# Stepwise mutation of a nanobody against a NIPSNAP family containing protein

A helix-borne phenylalanine was the most distinctive residue of the site on the target, a NIPSNAP family containing protein. Together with a tyrosine and a valine, it offered a nonpolar patch alongside the target's β-strands. The structures described here, and every effect on binding, were computed rather than measured.

Target sequence: MKTIQLRTYTIVDGEFDAFLEWWKEWMPRVRAAAGFGIEFAYAVRESNQFVWAVSIEGDEAAFLELESTYMASEGRAEAFAGVPQRVAVSKVGFVEALA

Starting nanobody (VHH, 126 residues): QVQLVESGGGLVQAGGSLRLSCAASGRISSDGASGWFRQAPGKEREIVGAINSFYGKTYYADSVRGRVTISRDYAQNTVYLQMNSLKPEDTAVYYCAASELSIGGISKLEKTADYWGQGTQVTVSS

Here is the predicted structure of the unmutated complex.
């Protein structure tokens, strides 16, 4: 069983390229080291949005437990250290893959 | 459905400390904002403080500045309000609130909150 969490961000005006460089530098390896897979990641430049999904092999309870560990991890703390707030709004939720 | 349940309220002497807890039943976004509000008899509800979990950014009302700390325990799905140097004017019903969205202006949590607790009474005696 795979649990997938969709993450939709609206990026602060003028910060899009800096956000992408930060994301590419940190998120793939920090998430992988924490035990997450990345299903996809899309830059939606027309609307200043970034849409991506992370996953685990397991149910929602397992996902939330791993996420709790990740949020307290040194890897995440390092990735966010000194980083200005570039995500203005985020919407996060579990999704079902249809294709 | 998410339910928020506050605990830790009670009677405390002025100058004392209390830690309030807000436990969530069910799923809450790890990115969302959480916070504490209070309402004294005959007064409007006011924000005490809030935390944005995504960036770890905090906000505190001027009336409690330097005396309170908000923290979150992700493993227990709980938000805490540590209150120190309590004064009689801190007497109120304290409510926790949470939003599914990560909002940069967390001082505006009252308008964006999706979930509210039932409240816990804090009484500070002189």
């Amino acid at each position: 069983m795979k649990t997938i969490q969709l993450r939709t961000y609206t990026i602060v005006d003028g910060e899009f390229d800096a956000f992408l460089e930060w994301w590419k530098e940190w998120m793939p390896r920090v998430r992988a080291a924490a035990g997450f897979g990345i299903e996809f990641a899309y830059a939606v430049r027309e609307s200043n949005q970034f849409v991506w999904a992370v996953s685990i092999e397991g149910d929602e309870a397992a996902f939330l437990e791993l996420e709790s560990t990740y949020m307290a991890s040194e890897g995440r703390a390092e990735a966010f250290a000194g980083v200005p707030q570039r995500v203005a709004v985020s919407k996060v939720g579990f999704v079902e893959a249809l294709a | 459905q998410v339910q928020l349940v506050e605990s830790g309220g009670g009677l405390v002497q002025a100058g004392g400390s209390l830690r309030l807890s807000c436990a969530a039943s069910g799923r809450i976004s790890s990115d969302g904002a959480s916070g504490w509000f209070r309402q004294a008899p005959g007064k409007e509800r006011e924000i005490v403080g809030a935390i944005n979990s995504f960036y770890g950014k905090t906000y505190y009302a001027d009336s409690v500045r330097g005396r309170v700390t908000i923290s979150r325990d992700y493993a227990q799905n709980t938000v805490y309000l540590q209150m120190n140097s309590l004064k009689p004017e801190d007497t109120a019903v304290y409510y926790c609130a949470a939003s599914e969205l990560s909002i940069g202006g967390i001082s505006k949590l009252e308008k964006t909150a999706d979930y509210w607790g039932q409240g816990t009474q804090v009484t500070v005696s002189s």

Residues were numbered sequentially along each chain, not by an antibody scheme. In the starting model, the binder's CDR2 residues F54 and Y55 rested on target F80 and V87. From CDR1, R27 and D31 formed salt bridges with target E60 and R7, respectively. In CDR3, L101 lay against target K91 and S102 paired backbone to backbone with target S90, while framework Y74 met target S68 and M71. Each step mutated the template, meaning the best binder design up to that point.

Step 1. F54→W, in CDR2, was predicted to weaken binding severely. The phenylalanine had nestled against target Y9, F80 and V87, with a backbone hydrogen bond to R76. With tryptophan, the binder could not be placed reliably. The larger indole may not have fitted the patch, although no dependable model showed this.

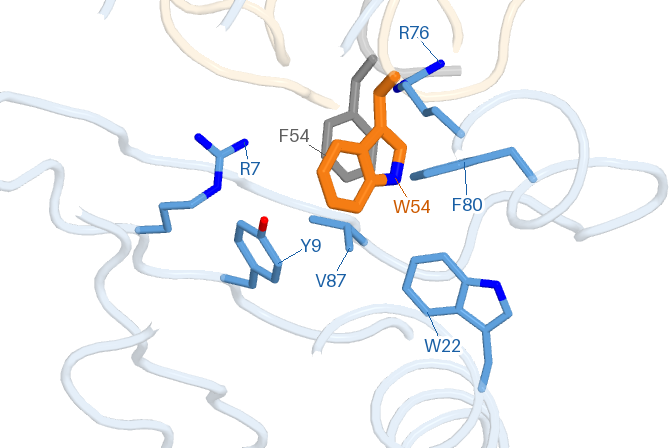
F54→W, with the old side chain in gray, the new one in orange and target R7, Y9, W22, R76, F80 and V87 in blue. These views use one predicted model apiece and draw its polar contacts as dashes; the text counts only contacts that most of the models share.

Step 2. G104→L, in CDR3, was predicted to strengthen binding and entered the template. Glycine had only grazed target Q85 and A88. Leucine packed against both and against V87, and its backbone hydrogen-bonded to that of A88. It probably buried surface that glycine left open, and may also have steadied the loop. Elsewhere, binder D31 came close to the like-charged target E67.

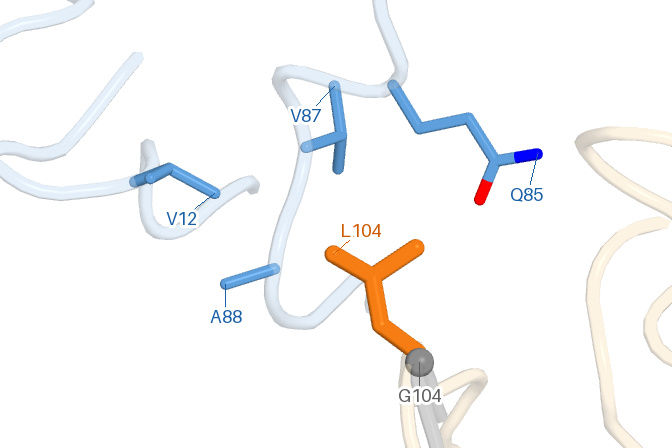
G104→L beside target V12, Q85, V87 and A88.

Step 3. S29→Y, in CDR1, left predicted binding about the same and was not kept. Serine had brushed target V92, whereas tyrosine found no stable partner. Binder E100 gained a salt bridge with target K91, and binder L104 lost contact with target V87.

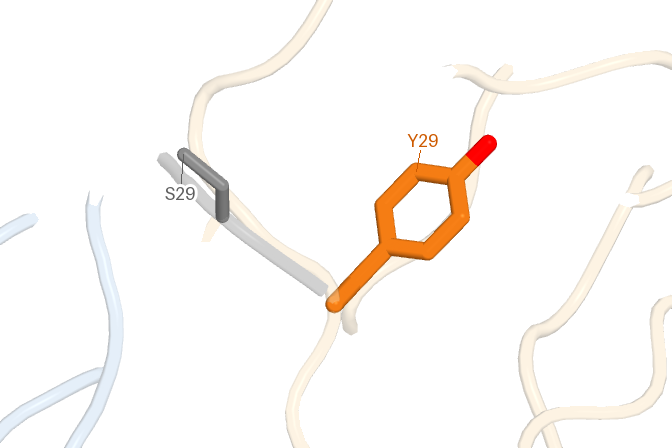
S29→Y, with the old binder overlaid on the new pose and no target residue near enough to draw.

Step 4. With S29→F, predicted binding again held level, and the template retained serine. Like tyrosine, phenylalanine made no lasting contact with the target. The bridge from binder E100 to target K91 appeared here too, without evident benefit.

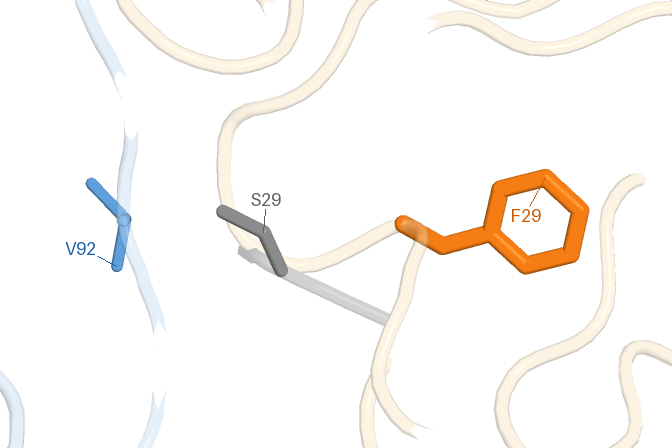
S29→F shown with target V92.

Step 5. I28→T, in CDR1, made no appreciable difference to predicted binding and was set aside. Neither the nonpolar isoleucine nor the smaller, polar threonine engaged the target steadily. Binder L104 lost its packing against target V87 at no apparent cost.

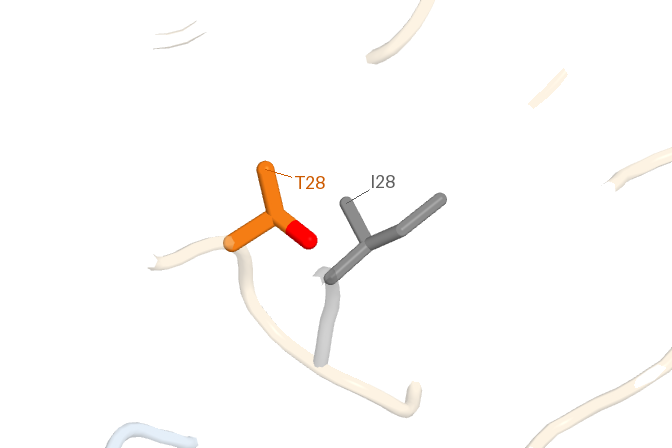
I28→T, with no target residue close enough to draw.

Step 6. K57→T, in CDR2, was predicted to strengthen binding and was carried forward. Both residues only skimmed target Q85, so the local contacts did not explain the gain. A hydrogen bond appeared between binder S30 and target Q5, suggesting a possible indirect effect on how the binder sat.

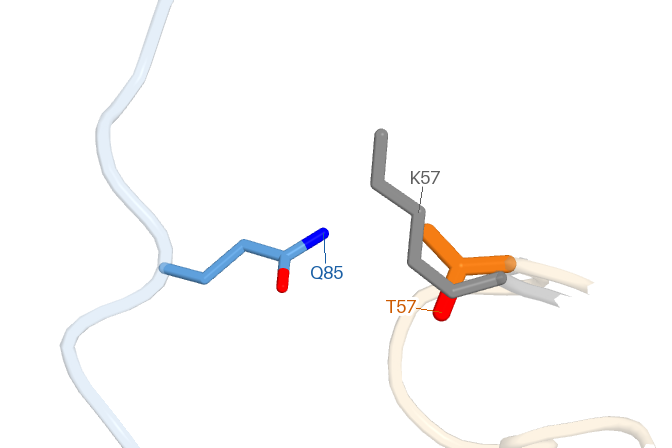
K57→T shown with target Q85.

Step 7. S29→Y, repeated on the new template, was predicted to leave binding essentially unchanged and was not adopted. Tyrosine, like serine, made only glancing contact with target V92, so its ring added little surface to the interface. Binder E100 again paired with target K91.

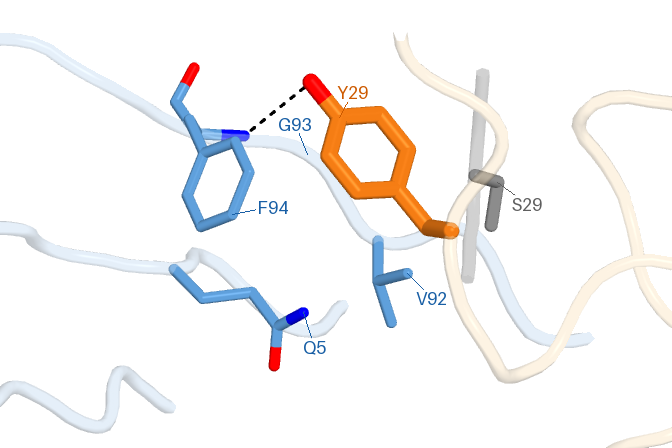
S29→Y with target Q5, V92, G93 and F94.

Step 8. For Y55→M, in CDR2, the prediction was a large weakening of binding. Tyrosine had lain against target F80, Q85 and V87 and hydrogen-bonded to the backbone of R86 and V87. Methionine kept only the packing with F80 and Q85. Binder N52 gained a hydrogen bond to target Q85, while binder S30 lost its bond to target Q5. The position appeared to need a flat ring tipped with a hydroxyl, which a flexible thioether could not imitate.

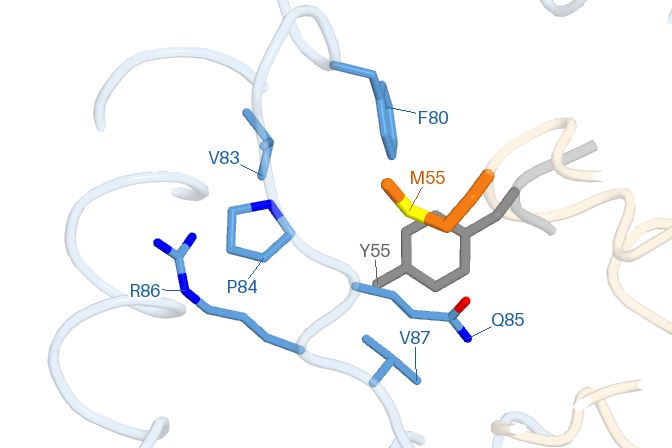
Y55→M among target F80, V83, P84, Q85, R86 and V87.

Step 9. L101→I, in CDR3, was neutral for predicted binding, and leucine stayed. Leucine had contacted target V89 and K91, whereas isoleucine reached only K91. Either aliphatic shape seemed adequate, perhaps because both could lie along the lysine's hydrocarbon stem.

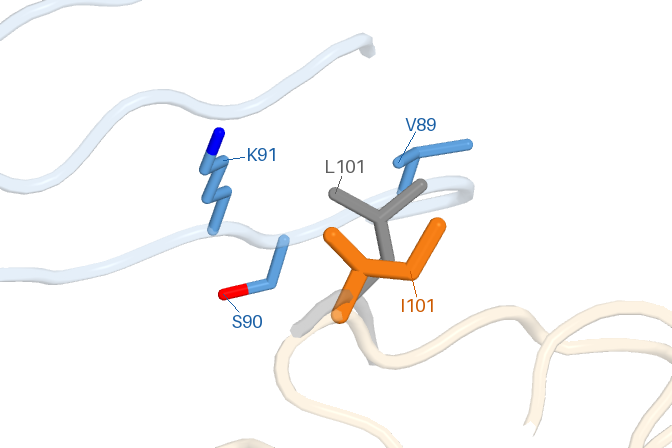
L101→I beside target V89, S90 and K91.

Step 10. Predicted binding hardly changed with S53→V, in CDR2, which was not retained. Both residues were only marginally in touch with target M71, so the more hydrophobic valine apparently had little to bury itself against.

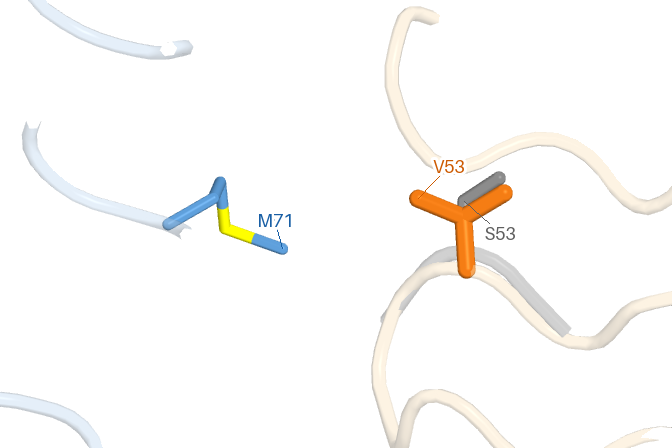
S53→V shown with target M71.

Step 11. L104→A was predicted to weaken binding. Leucine's packing against target Q85, V87 and A88 was lost, along with the backbone hydrogen bond to A88, which alanine barely reached. A methyl group was probably too small to hold this part of CDR3 against the target.

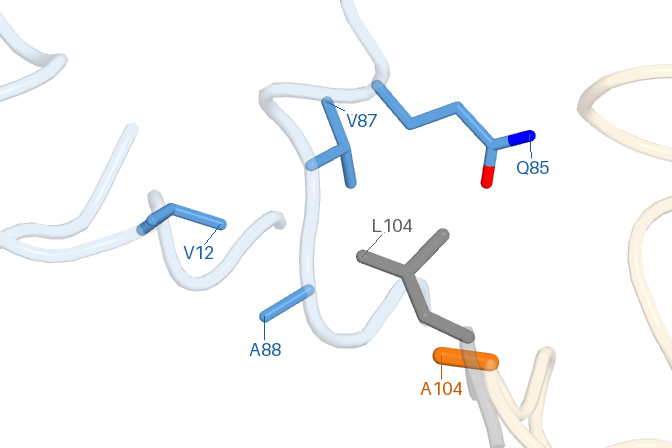
L104→A with target V12, Q85, V87 and A88.

Step 12. S30→W, in CDR1, neither strengthened nor weakened predicted binding appreciably and was not kept. Serine's hydrogen bonds to target Q5 and E67 disappeared, and tryptophan made no settled contact. Meanwhile, binder A75 met target E65 and binder E100 bridged to target K91. Either the serine's bonds mattered little or these gains offset their loss.

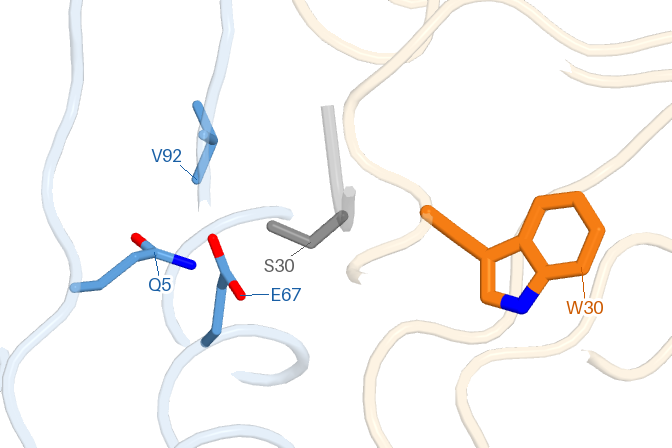
S30→W with target Q5, E67 and V92.

Step 13. Weaker binding was predicted for L104→F. Phenylalanine preserved the packing with target Q85 and A88 and the backbone bond to A88, but missed V87. Binder S30 also lost its bond to target Q5. The flat ring may have fitted less closely than leucine, although neither lost contact fully explained the result, since each had disappeared in earlier steps without penalty.

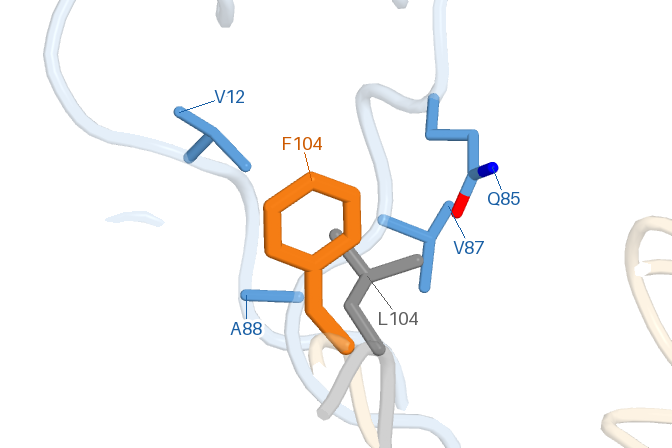
L104→F with target V12, Q85, V87 and A88.

Step 14. L104→V was also predicted to weaken binding, so leucine remained. Valine kept the backbone bond and packing with target A88 but no longer packed against Q85 or V87, and the bond from binder S30 to target Q5 was again absent. Taken together, the variants suggested that this position depended on leucine's reach and shape as well as on backbone pairing.

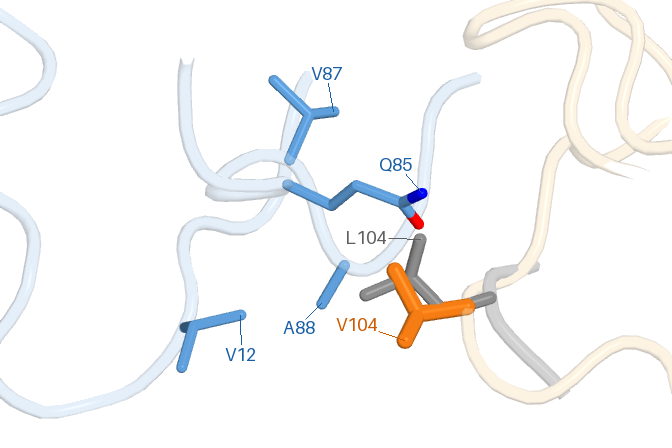
L104→V with target V12, Q85, V87 and A88.

Step 15. D31→L, in CDR1, was predicted to strengthen binding and joined the template. Aspartate had made a salt bridge with target R7, a hydrogen bond to S90 and contact with V92, but had also sat near the negative charge of E67. Leucine had no consistent target contact. Binder R27 lost its bridge to target E60, and binder S30 its bond to target E67, while binder A75 gained packing with target E65 and binder E100 a bridge to target K91. Relief of charge repulsion, or of the cost of stripping water from a carboxylate, may have outweighed the losses, but the contacts did not establish the cause.

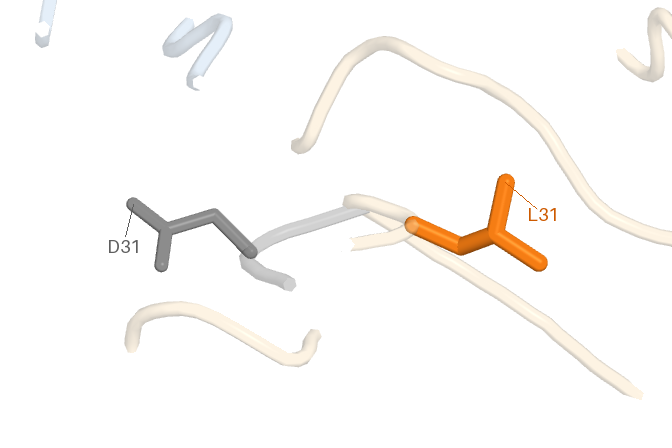
D31→L, with the old binder overlaid on the new pose and no target residue near enough to draw.

Step 16. E100→R, in CDR3, left predicted binding much as it was, and glutamate was retained. The salt bridge with target K91 gave way to neighboring positive charges. Binder R27 regained its bridge to target E60, however, and binder F54 picked up contact with target S90. These may have compensated, or the bridge to K91 may have contributed little.

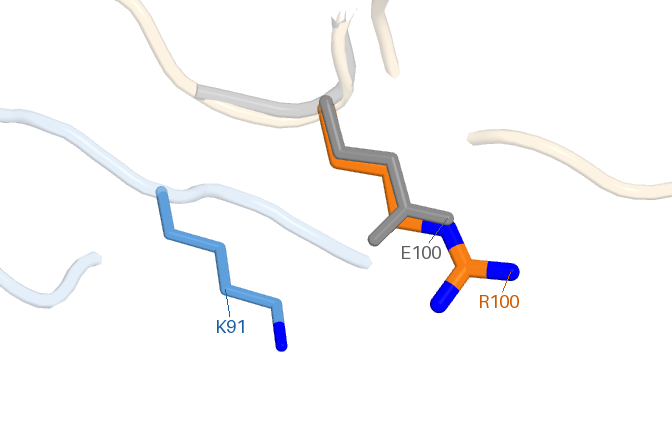
E100→R beside target K91.

Step 17. S29→Y, on the template carrying L31, produced no clear change in predicted binding and was not adopted. Serine by then lay against target G93 and F94 and hydrogen-bonded to the F94 backbone. Tyrosine kept only the packing with F94, where its larger surface may have made up for the lost bond.

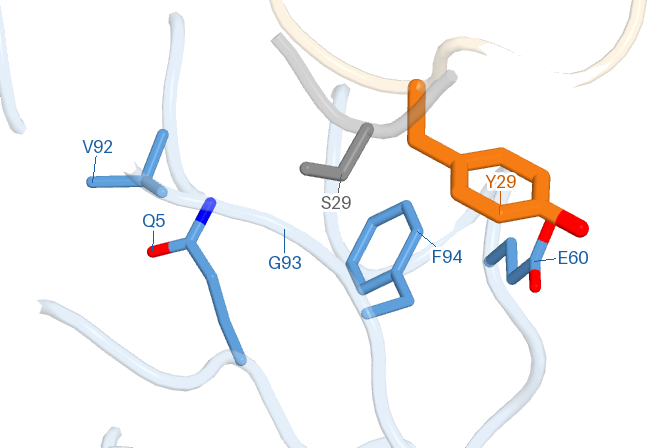
S29→Y with target Q5, E60, V92, G93 and F94.

The best design overall carried G104→L + K57→T + D31→L. It was predicted to bind far more strongly than the starting nanobody, and its interface was modelled with confidence.

Final sequence: QVQLVESGGGLVQAGGSLRLSCAASGRISSLGASGWFRQAPGKEREIVGAINSFYGTTYYADSVRGRVTISRDYAQNTVYLQMNSLKPEDTAVYYCAASELSILGISKLEKTADYWGQGTQVTVSS

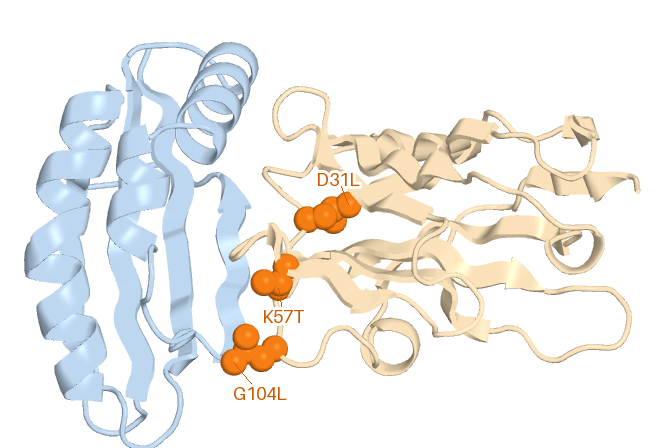
The whole final complex, with the target in pale blue, the binder in pale orange and side chains that differ from the start as orange spheres.

The predictions favored a binder anchored by CDR2 and CDR3. In CDR2, they called for phenylalanine at position 54 against target Y9, F80 and V87, and tyrosine at 55 to combine ring packing with hydrogen bonding to the backbone of target R86 and V87. In CDR3, they favored leucine at 104 over target Q85, V87 and A88, with backbone pairing from binder S102 and L104 to target S90 and A88, and accepted leucine or isoleucine at 101. Binder Y74, A75 and I103 added packing but were never varied.

Threonine was preferred to lysine at binder position 57, and leucine to aspartate at 31, for less certain reasons. Aromatic residues at 29 or 30 brought no predicted gain, and salt bridges were a poor guide to outcome. On these predictions, the mutations to avoid were those that disturbed the fit around target F80 and V87: a larger ring at binder position 54, loss of the phenol at 55, or a shorter or aromatic side chain at 104.